# Fitting a helical minibinder to an ArsR family regulator

A helical surface that mixes nonpolar and charged side chains poses a double problem. A binder must cover the greasy parts closely enough to exclude water, without burying a charge that has no partner. Here the surface belongs to an ArsR family transcriptional regulator from Neisseria, and the binder is a 76-residue, three-helix protein.

Target sequence: MMEDLFAKCNEAVAFLKLLANTNRLAVLCTLLDQRRNVTELAEMTGLPQAATSSQLALLREAGLVNCEVRHRERLYYIADGRVSETIQLLHMFFCVNDNNINDNISD

Starting binder: MSEEERKKIEEIAEEMKEMMEILKERLGDKSFSEKLPYYAGVALLGLELAKEMGLSPEDRMELLERLVKAMKEAMQ

The two are predicted to dock like this:
């Protein structure tokens, strides 16, 4: 049972490698609390709009984000719950000491 | 949470912690950036197991707290 989970660990690593990019992680973090269009994401991450669109396309192709059309704009959102859990894990690991779990996760 | 849910959380956490100890030996003196994805991957697998066992989002959050603590201990 647990030894079969080592094989699944490699799958989890592959998933984490999709997130191992500063720009992609920044985009995903800004989507944690609400759906956002590309203009908002570019502004919040400091990326050019074209670069932001490219990151969103990569994330959408990988199934990590999706979009909906509302009032002639695309609103992006996290489509894979593992993304949100991973970002929360990283926040707890790097940004919260052991006595203050859940301190101010960037929303 | 119920005693049954607490026992499930503890069982998953202990299994994932055991995997992290095995990873610690296999990863050896690799850099932090090389090690982190493996430990985080084990933690995420624990959360997937918790979902399969029917644990609520609240219980999975408690499990995540335990797994992050185990990650910090394994990586220090």
């Amino acid at each position: 049972m647990m030894e079969d989970l080592f094989a699944k660990c490699n799958e989890a690593v592959a998933f984490l490698k999709l997130l191992a990019n500063t720009n992609r992680l920044a985009v995903l973090c800004t989507l944690l609390d609400q759906r956002r269009n590309v203009t908002e994401l570019a502004e919040m991450t400091g990326l050019p709009q074209a670069a932001t669109s490219s990151q969103l396309a990569l994330l959408r192709e990988a199934g990590l984000v999706n979009c909906e059309v509302r009032h002639r704009e695309r609103l992006y959102y996290i489509a894979d719950g593992r993304v949100s859990e991973t970002i929360q894990l990283l926040h707890m690991f790097f940004c919260v000491n052991d006595n203050n779990i859940n301190d101010n996760i960037s929303d | 949470m119920s005693e049954e849910e607490r026992k499930k959380i503890e069982e998953i956490a202990e299994e994932m912690k055991e995997m992290m100890e095995i990873l610690k030996e296999r990863l050896g003196d690799k850099s932090f950036s090389e090690k982190l994805p493996y430990y985080a991957g084990v933690a995420l697998l624990g959360l997937e197991l918790a979902k399969e066992m029917g644990l609520s989002p609240e219980d999975r959050m408690e499990l995540l707290e335990r797994l992050v603590k185990a990650m910090k201990e394994a990586m220090q």

All structures and binding effects described here are computed, not measured. Each round makes replacements in the current lead, the best binder so far. The starting design serves as the first lead, although it cannot be reliably placed on the target.

## The binder's helical framework

Round 1. With L36→P + Y38→F in place, the target is predicted to be engaged less well than by the starting design. Neither version has a dependable placement, so contacts offer no explanation. Proline may disturb helix 2, but the loss of the tyrosine hydroxyl could also matter.

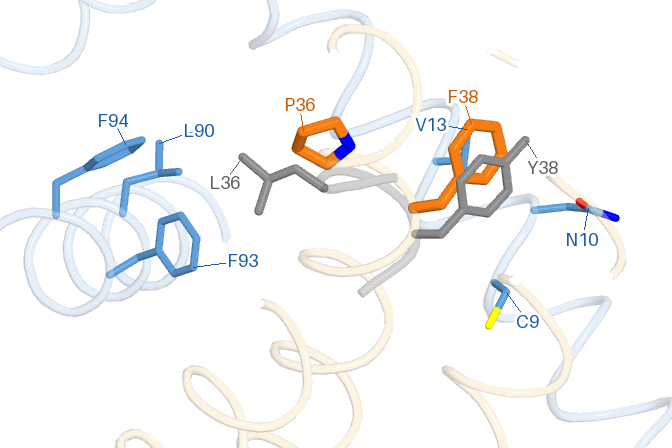
L36→P + Y38→F near target C9, N10, V13, F93 and F94, with old side chains in gray, new ones in orange and target residues in blue. Only one of the repeated predictions is pictured each time, with dashes for its possible hydrogen bonds; the text counts only contacts that most of the models share.

Round 2. Following E15→H + M71→L, the modelled complex is less stable. The pair removes a negative charge from helix 1 and puts a branched side chain in helix 3. The binding mode remains uncertain, and neither replacement can be singled out.

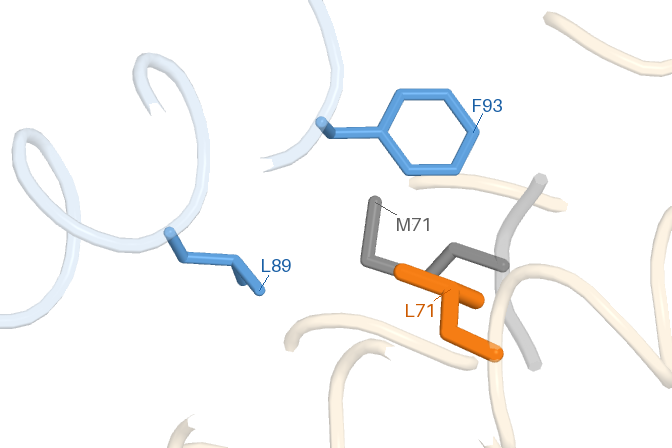
M71→L beside target L89 and F93.

Round 3. Carrying L47→R + L64→N, the binder is impaired in predicted binding. Leucines in helices 2 and 3 give way to polar residues, which might cost nonpolar burial, though there is no trustworthy complex in which to check.

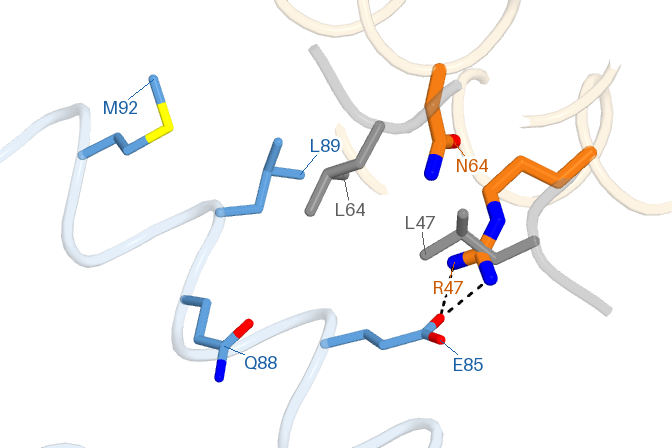
L47→R + L64→N beside target E85, Q88, L89 and M92.

Round 4. Grafting I22→Q onto the current lead leaves its predicted grip about the same. The new glutamine in helix 1 only grazes target M2, and the starting design remains the lead.

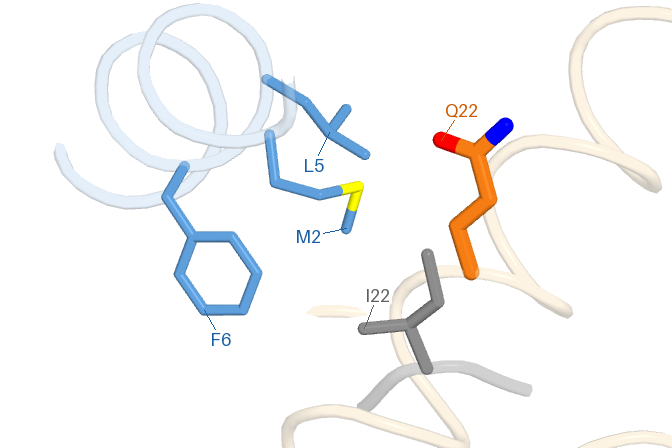
I22→Q beside target M2, L5 and F6.

Round 5. For the L49→K variant, the predicted strength of binding grows. The binder now settles into a defined position, yet K49 in helix 2 makes no lasting contact with the target. The benefit may be indirect, perhaps because removing a greasy patch discourages competing arrangements. K49 is carried forward.

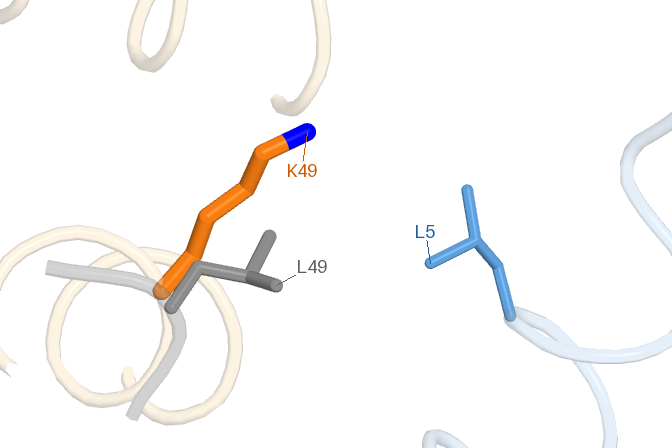
L49→K near target L5.

## The start of helix 2 and its surroundings

Round 6. With R26→Y + A43→L in place, the target is predicted to be engaged far less well. Binder R26 in helix 1 had brushed target F6, and binder A43 in helix 2 had brushed target L89. The variant has no reliable placement. Either replacement may crowd a spot where the old residue fitted.

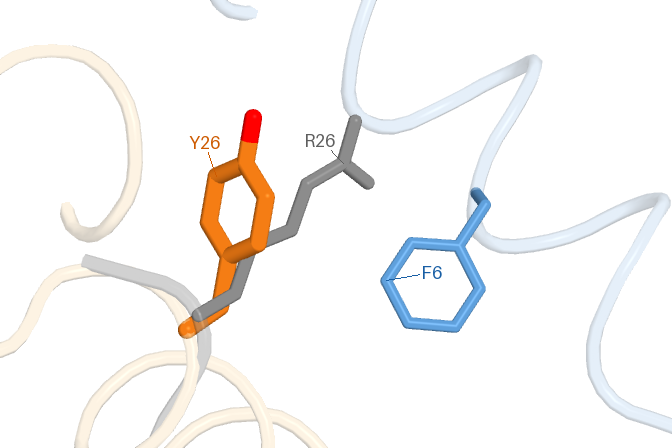
R26→Y near target F6, with the variant laid onto the earlier design's pose.

Round 7. Following L36→R + E65→A, the computed complex is far less stable, and its geometry becomes uncertain. Binder L36 had rested against target F93 and F94, whereas binder E65 in helix 3 had no steady partner. A charge in this nonpolar patch is the likelier culprit, although the pair does not prove it.

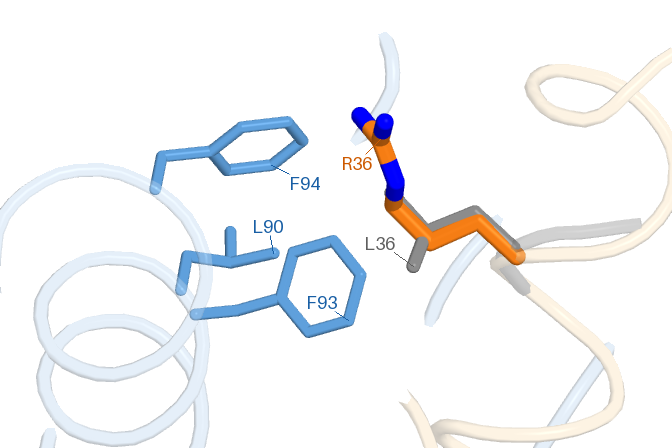
L36→R near target L90, F93 and F94, with the variant laid onto the earlier design's pose.

Round 8. Carrying P37→E + A40→L, the binder is improved in predicted binding. Where proline only skimmed target V13 and L16, glutamate lies against V13. Where alanine met just target L89, leucine also reaches L16 and L90, plausibly filling a hydrophobic hollow. Binder A43 and L44 gain contact with target L89 and F15 respectively, while binder M71 leaves L89. Both replacements join the lead.

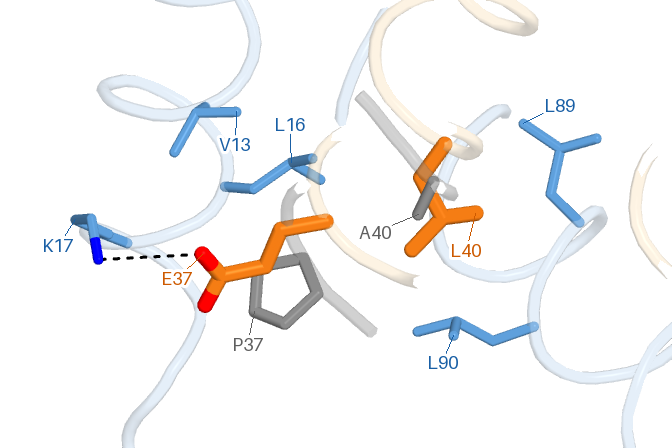
P37→E + A40→L among target V13, L16, K17, L89 and L90.

Round 9. Grafting G41→A onto the current lead improves its predicted grip. Glycine made only glancing contact with target A12 and L16, while alanine nestles against target C9 and A12. The added methyl group probably fills a small gap, and alanine also favors a helix more than glycine does. A41 is kept.

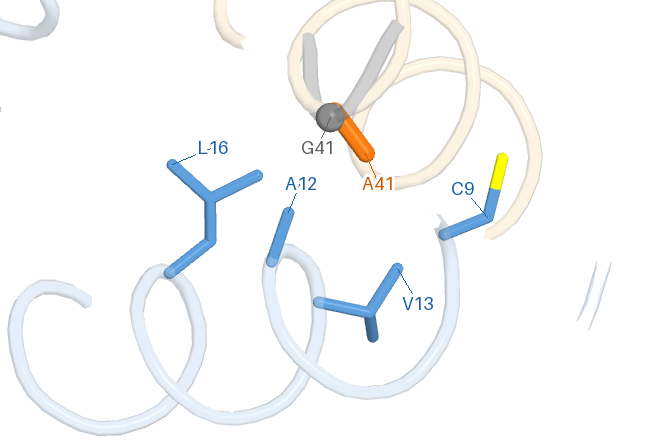
G41→A facing target C9, A12, V13 and L16.

Round 10. For the L36→F + Y38→L variant, the predicted strength of binding shrinks. F36 retains target F93 and F94 and adds L90, but binder L40 loses L90. Binder Y38 had covered target C9 and V13 and hydrogen-bonded to N10, whereas leucine barely reaches the first two and cannot form that bond. Other contacts rearrange, including a new salt bridge from binder R60 to target E85, evidently without making up the difference.

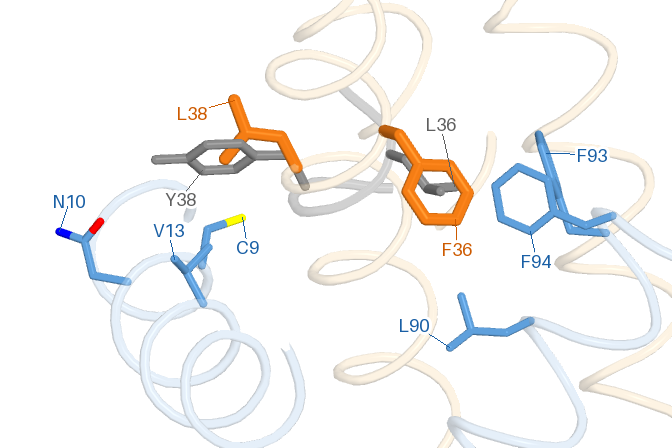
L36→F + Y38→L beside target C9, N10, V13, L90, F93 and F94.

Round 11. With L36→F alone in place, the target is predicted to be engaged less well than by the current lead, so the previous loss need not come from Y38→L. The ring again adds target L90 to F93 and F94, and binder L47 gains target L89. These contacts do not explain the decline; perhaps leucine's shape suits the patch better.

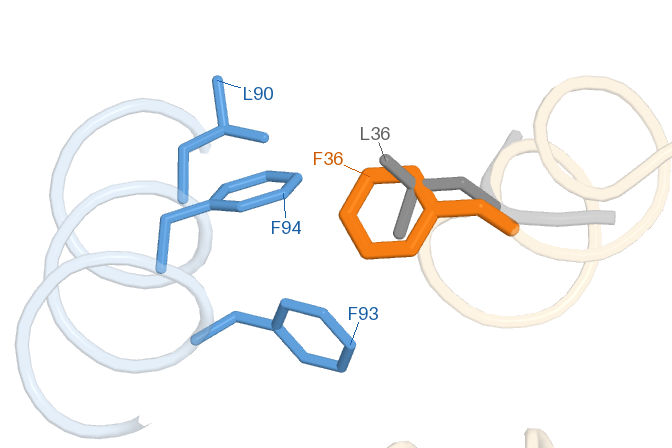
L36→F beside target L90, F93 and F94.

## Along helix 2, between target K17 and E85

Round 12. Following K51→R, the modelled complex is less stable. Either side chain forms a salt bridge with target E85. The variant even adds a bridge from binder R60 to E85, and brings binder L44 and L47 against target T86 and L89. The contacts leave the preference for lysine unexplained.

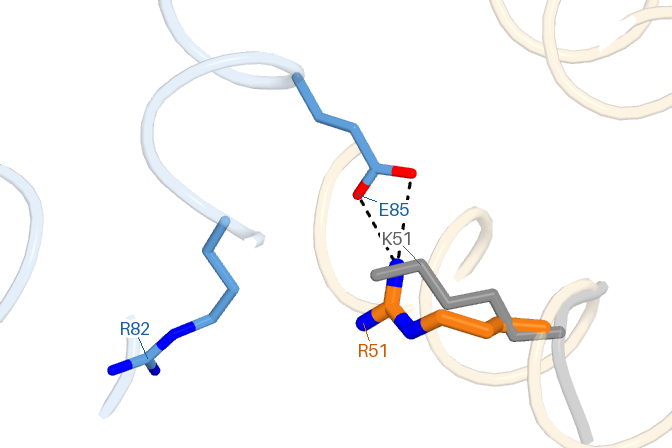
K51→R near target R82 and E85.

Round 13. Carrying E37→P, the binder is greatly impaired in predicted binding. In the current lead, E37 lies against target V13 and K17 and forms a salt bridge with K17. Proline keeps only V13, and binder A41 loses target A12, although binder L47 gains target L89. This reversal isolates half of round 8 and suggests that glutamate matters for its charge pairing, its helical backbone or both.

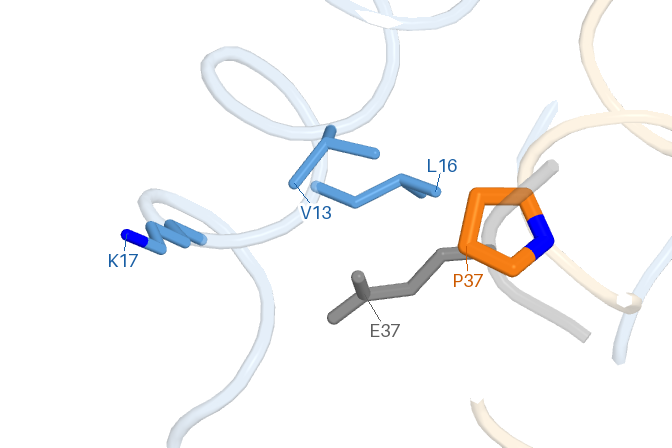
E37→P beside target V13, L16 and K17.

Round 14. Grafting E37→N + L44→H onto the current lead greatly loosens its predicted grip. Neutral N37 touches target V13 and L16 but gives up the K17 salt bridge. Binder L44 had sat among target F15, L16 and L89, while histidine turns to target R82, E85 and T86, hydrogen-bonding to T86. Binder A41 again loses target A12. The new bond seems poor payment for a charge pair and nonpolar burial, though the two costs cannot be separated.

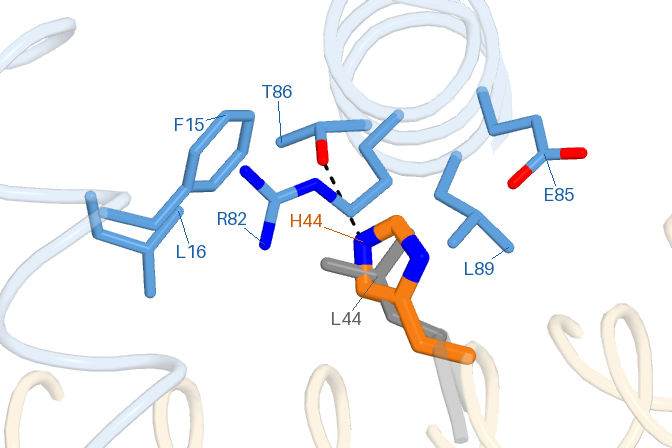
L44→H among target F15, L16, R82, E85, T86 and L89.

Round 15. For the L36→W + L40→W variant, the predicted strength of binding shrinks sharply, and no credible placement survives. Binder L36 had met target F93 and F94, and binder L40 had met target L16, L89 and L90. Tryptophan is also hydrophobic, so excess bulk at one or both positions is the likely problem.

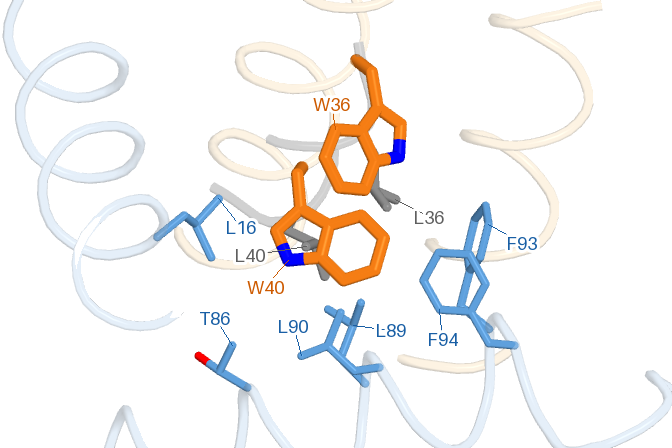
L36→W + L40→W near target L16, L89, L90, F93 and F94.

## Where helices 1 and 2 meet the target

Round 16. With L23→Y + L45→V in place, the target is predicted to be engaged better than by the current lead. Position 23 in helix 1 keeps target F6, position 45 in helix 2 keeps target K8, and both now reach target C9. Binder E15 also gains target L5, and binder M19 gains target M2 and F6. A larger residue paired with a smaller one may seat helix 1 more closely. Both are carried forward and share the credit.

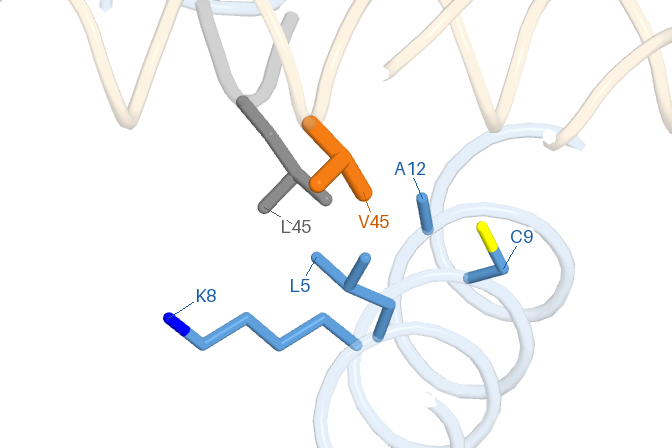
L45→V beside target L5, K8, C9 and A12.

Round 17. Following L44→E, the computed complex is far less stable and loses its defined arrangement. Binder L44 had contacted target F15, L16, E85 and L89. Glutamate would put a charge among nonpolar groups and beside another acid. Together with the histidine variant, this suggests that position 44 needs a hydrophobic side chain.

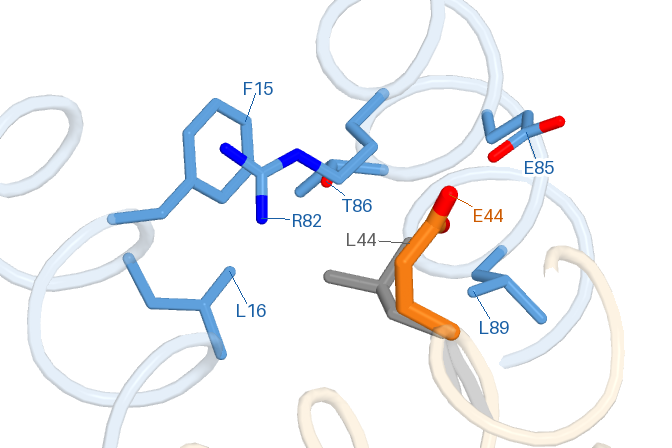
L44→E near target F15, L16, E85 and L89, with the variant laid onto the earlier design's pose.

Round 18. Carrying R26→K + A41→Y, the binder is greatly impaired in predicted binding and can no longer be placed with confidence. Binder R26 had leaned on target F6, and binder A41 on target A12 and V13. A space that suits a methyl group may have no room for tyrosine, but the lysine could contribute too.

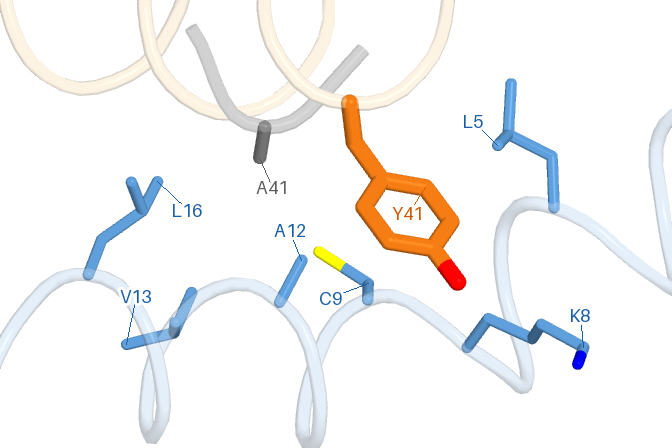
A41→Y near target C9, A12, V13 and L16.

## The whole interface

The best design is the lead from round 16, which carries L23→Y + P37→E + A40→L + G41→A + L45→V + L49→K. Its interface is modelled with confidence, and its predicted binding is far better than that of the starting design.

Final binder: MSEEERKKIEEIAEEMKEMMEIYKERLGDKSFSEKLEYYLAVALVGLEKAKEMGLSPEDRMELLERLVKAMKEAMQ

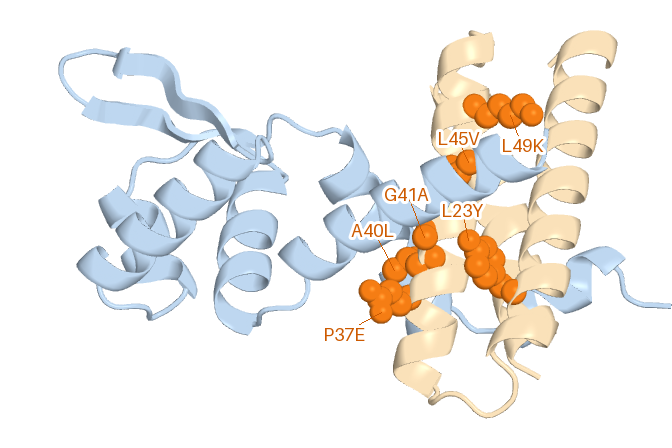
The whole final complex, with the target in pale blue, the binder in pale orange and side chains that differ from the start as orange spheres.

The predictions favor a nonpolar center built on the binder's helix 2. Leucines suit binder position 36 against target F93 and F94, position 40 against target L16, L89 and L90, and position 44 against target F15, L16 and L89. Alanine suits binder position 41, opposite target A12 and V13.

On one flank, binder M19, I22, Y23 and R26 cover target F6 and its neighbors, with binder Y23 and V45 favored as a pair near target C9. On the other, binder L64, V68 and M71 cover the stretch from target Q88 to F93, a role inferred mainly from the modelled contacts.

Around this center, the predictions favor complementary charges: binder E37 with target K17, and lysine rather than arginine at binder position 51 with target E85. Binder K72 also pairs with target D98, though it is never varied. Lysine is preferred to leucine at binder position 49, without any steady contact.

They disfavor proline at binder position 37, an acid at 44 and phenylalanine at 36. Paired replacements also caution against large rings at 40 and 41 and a charge at 36. Extra contacts alone are a poor guide, since several variants gain them and still lose predicted binding.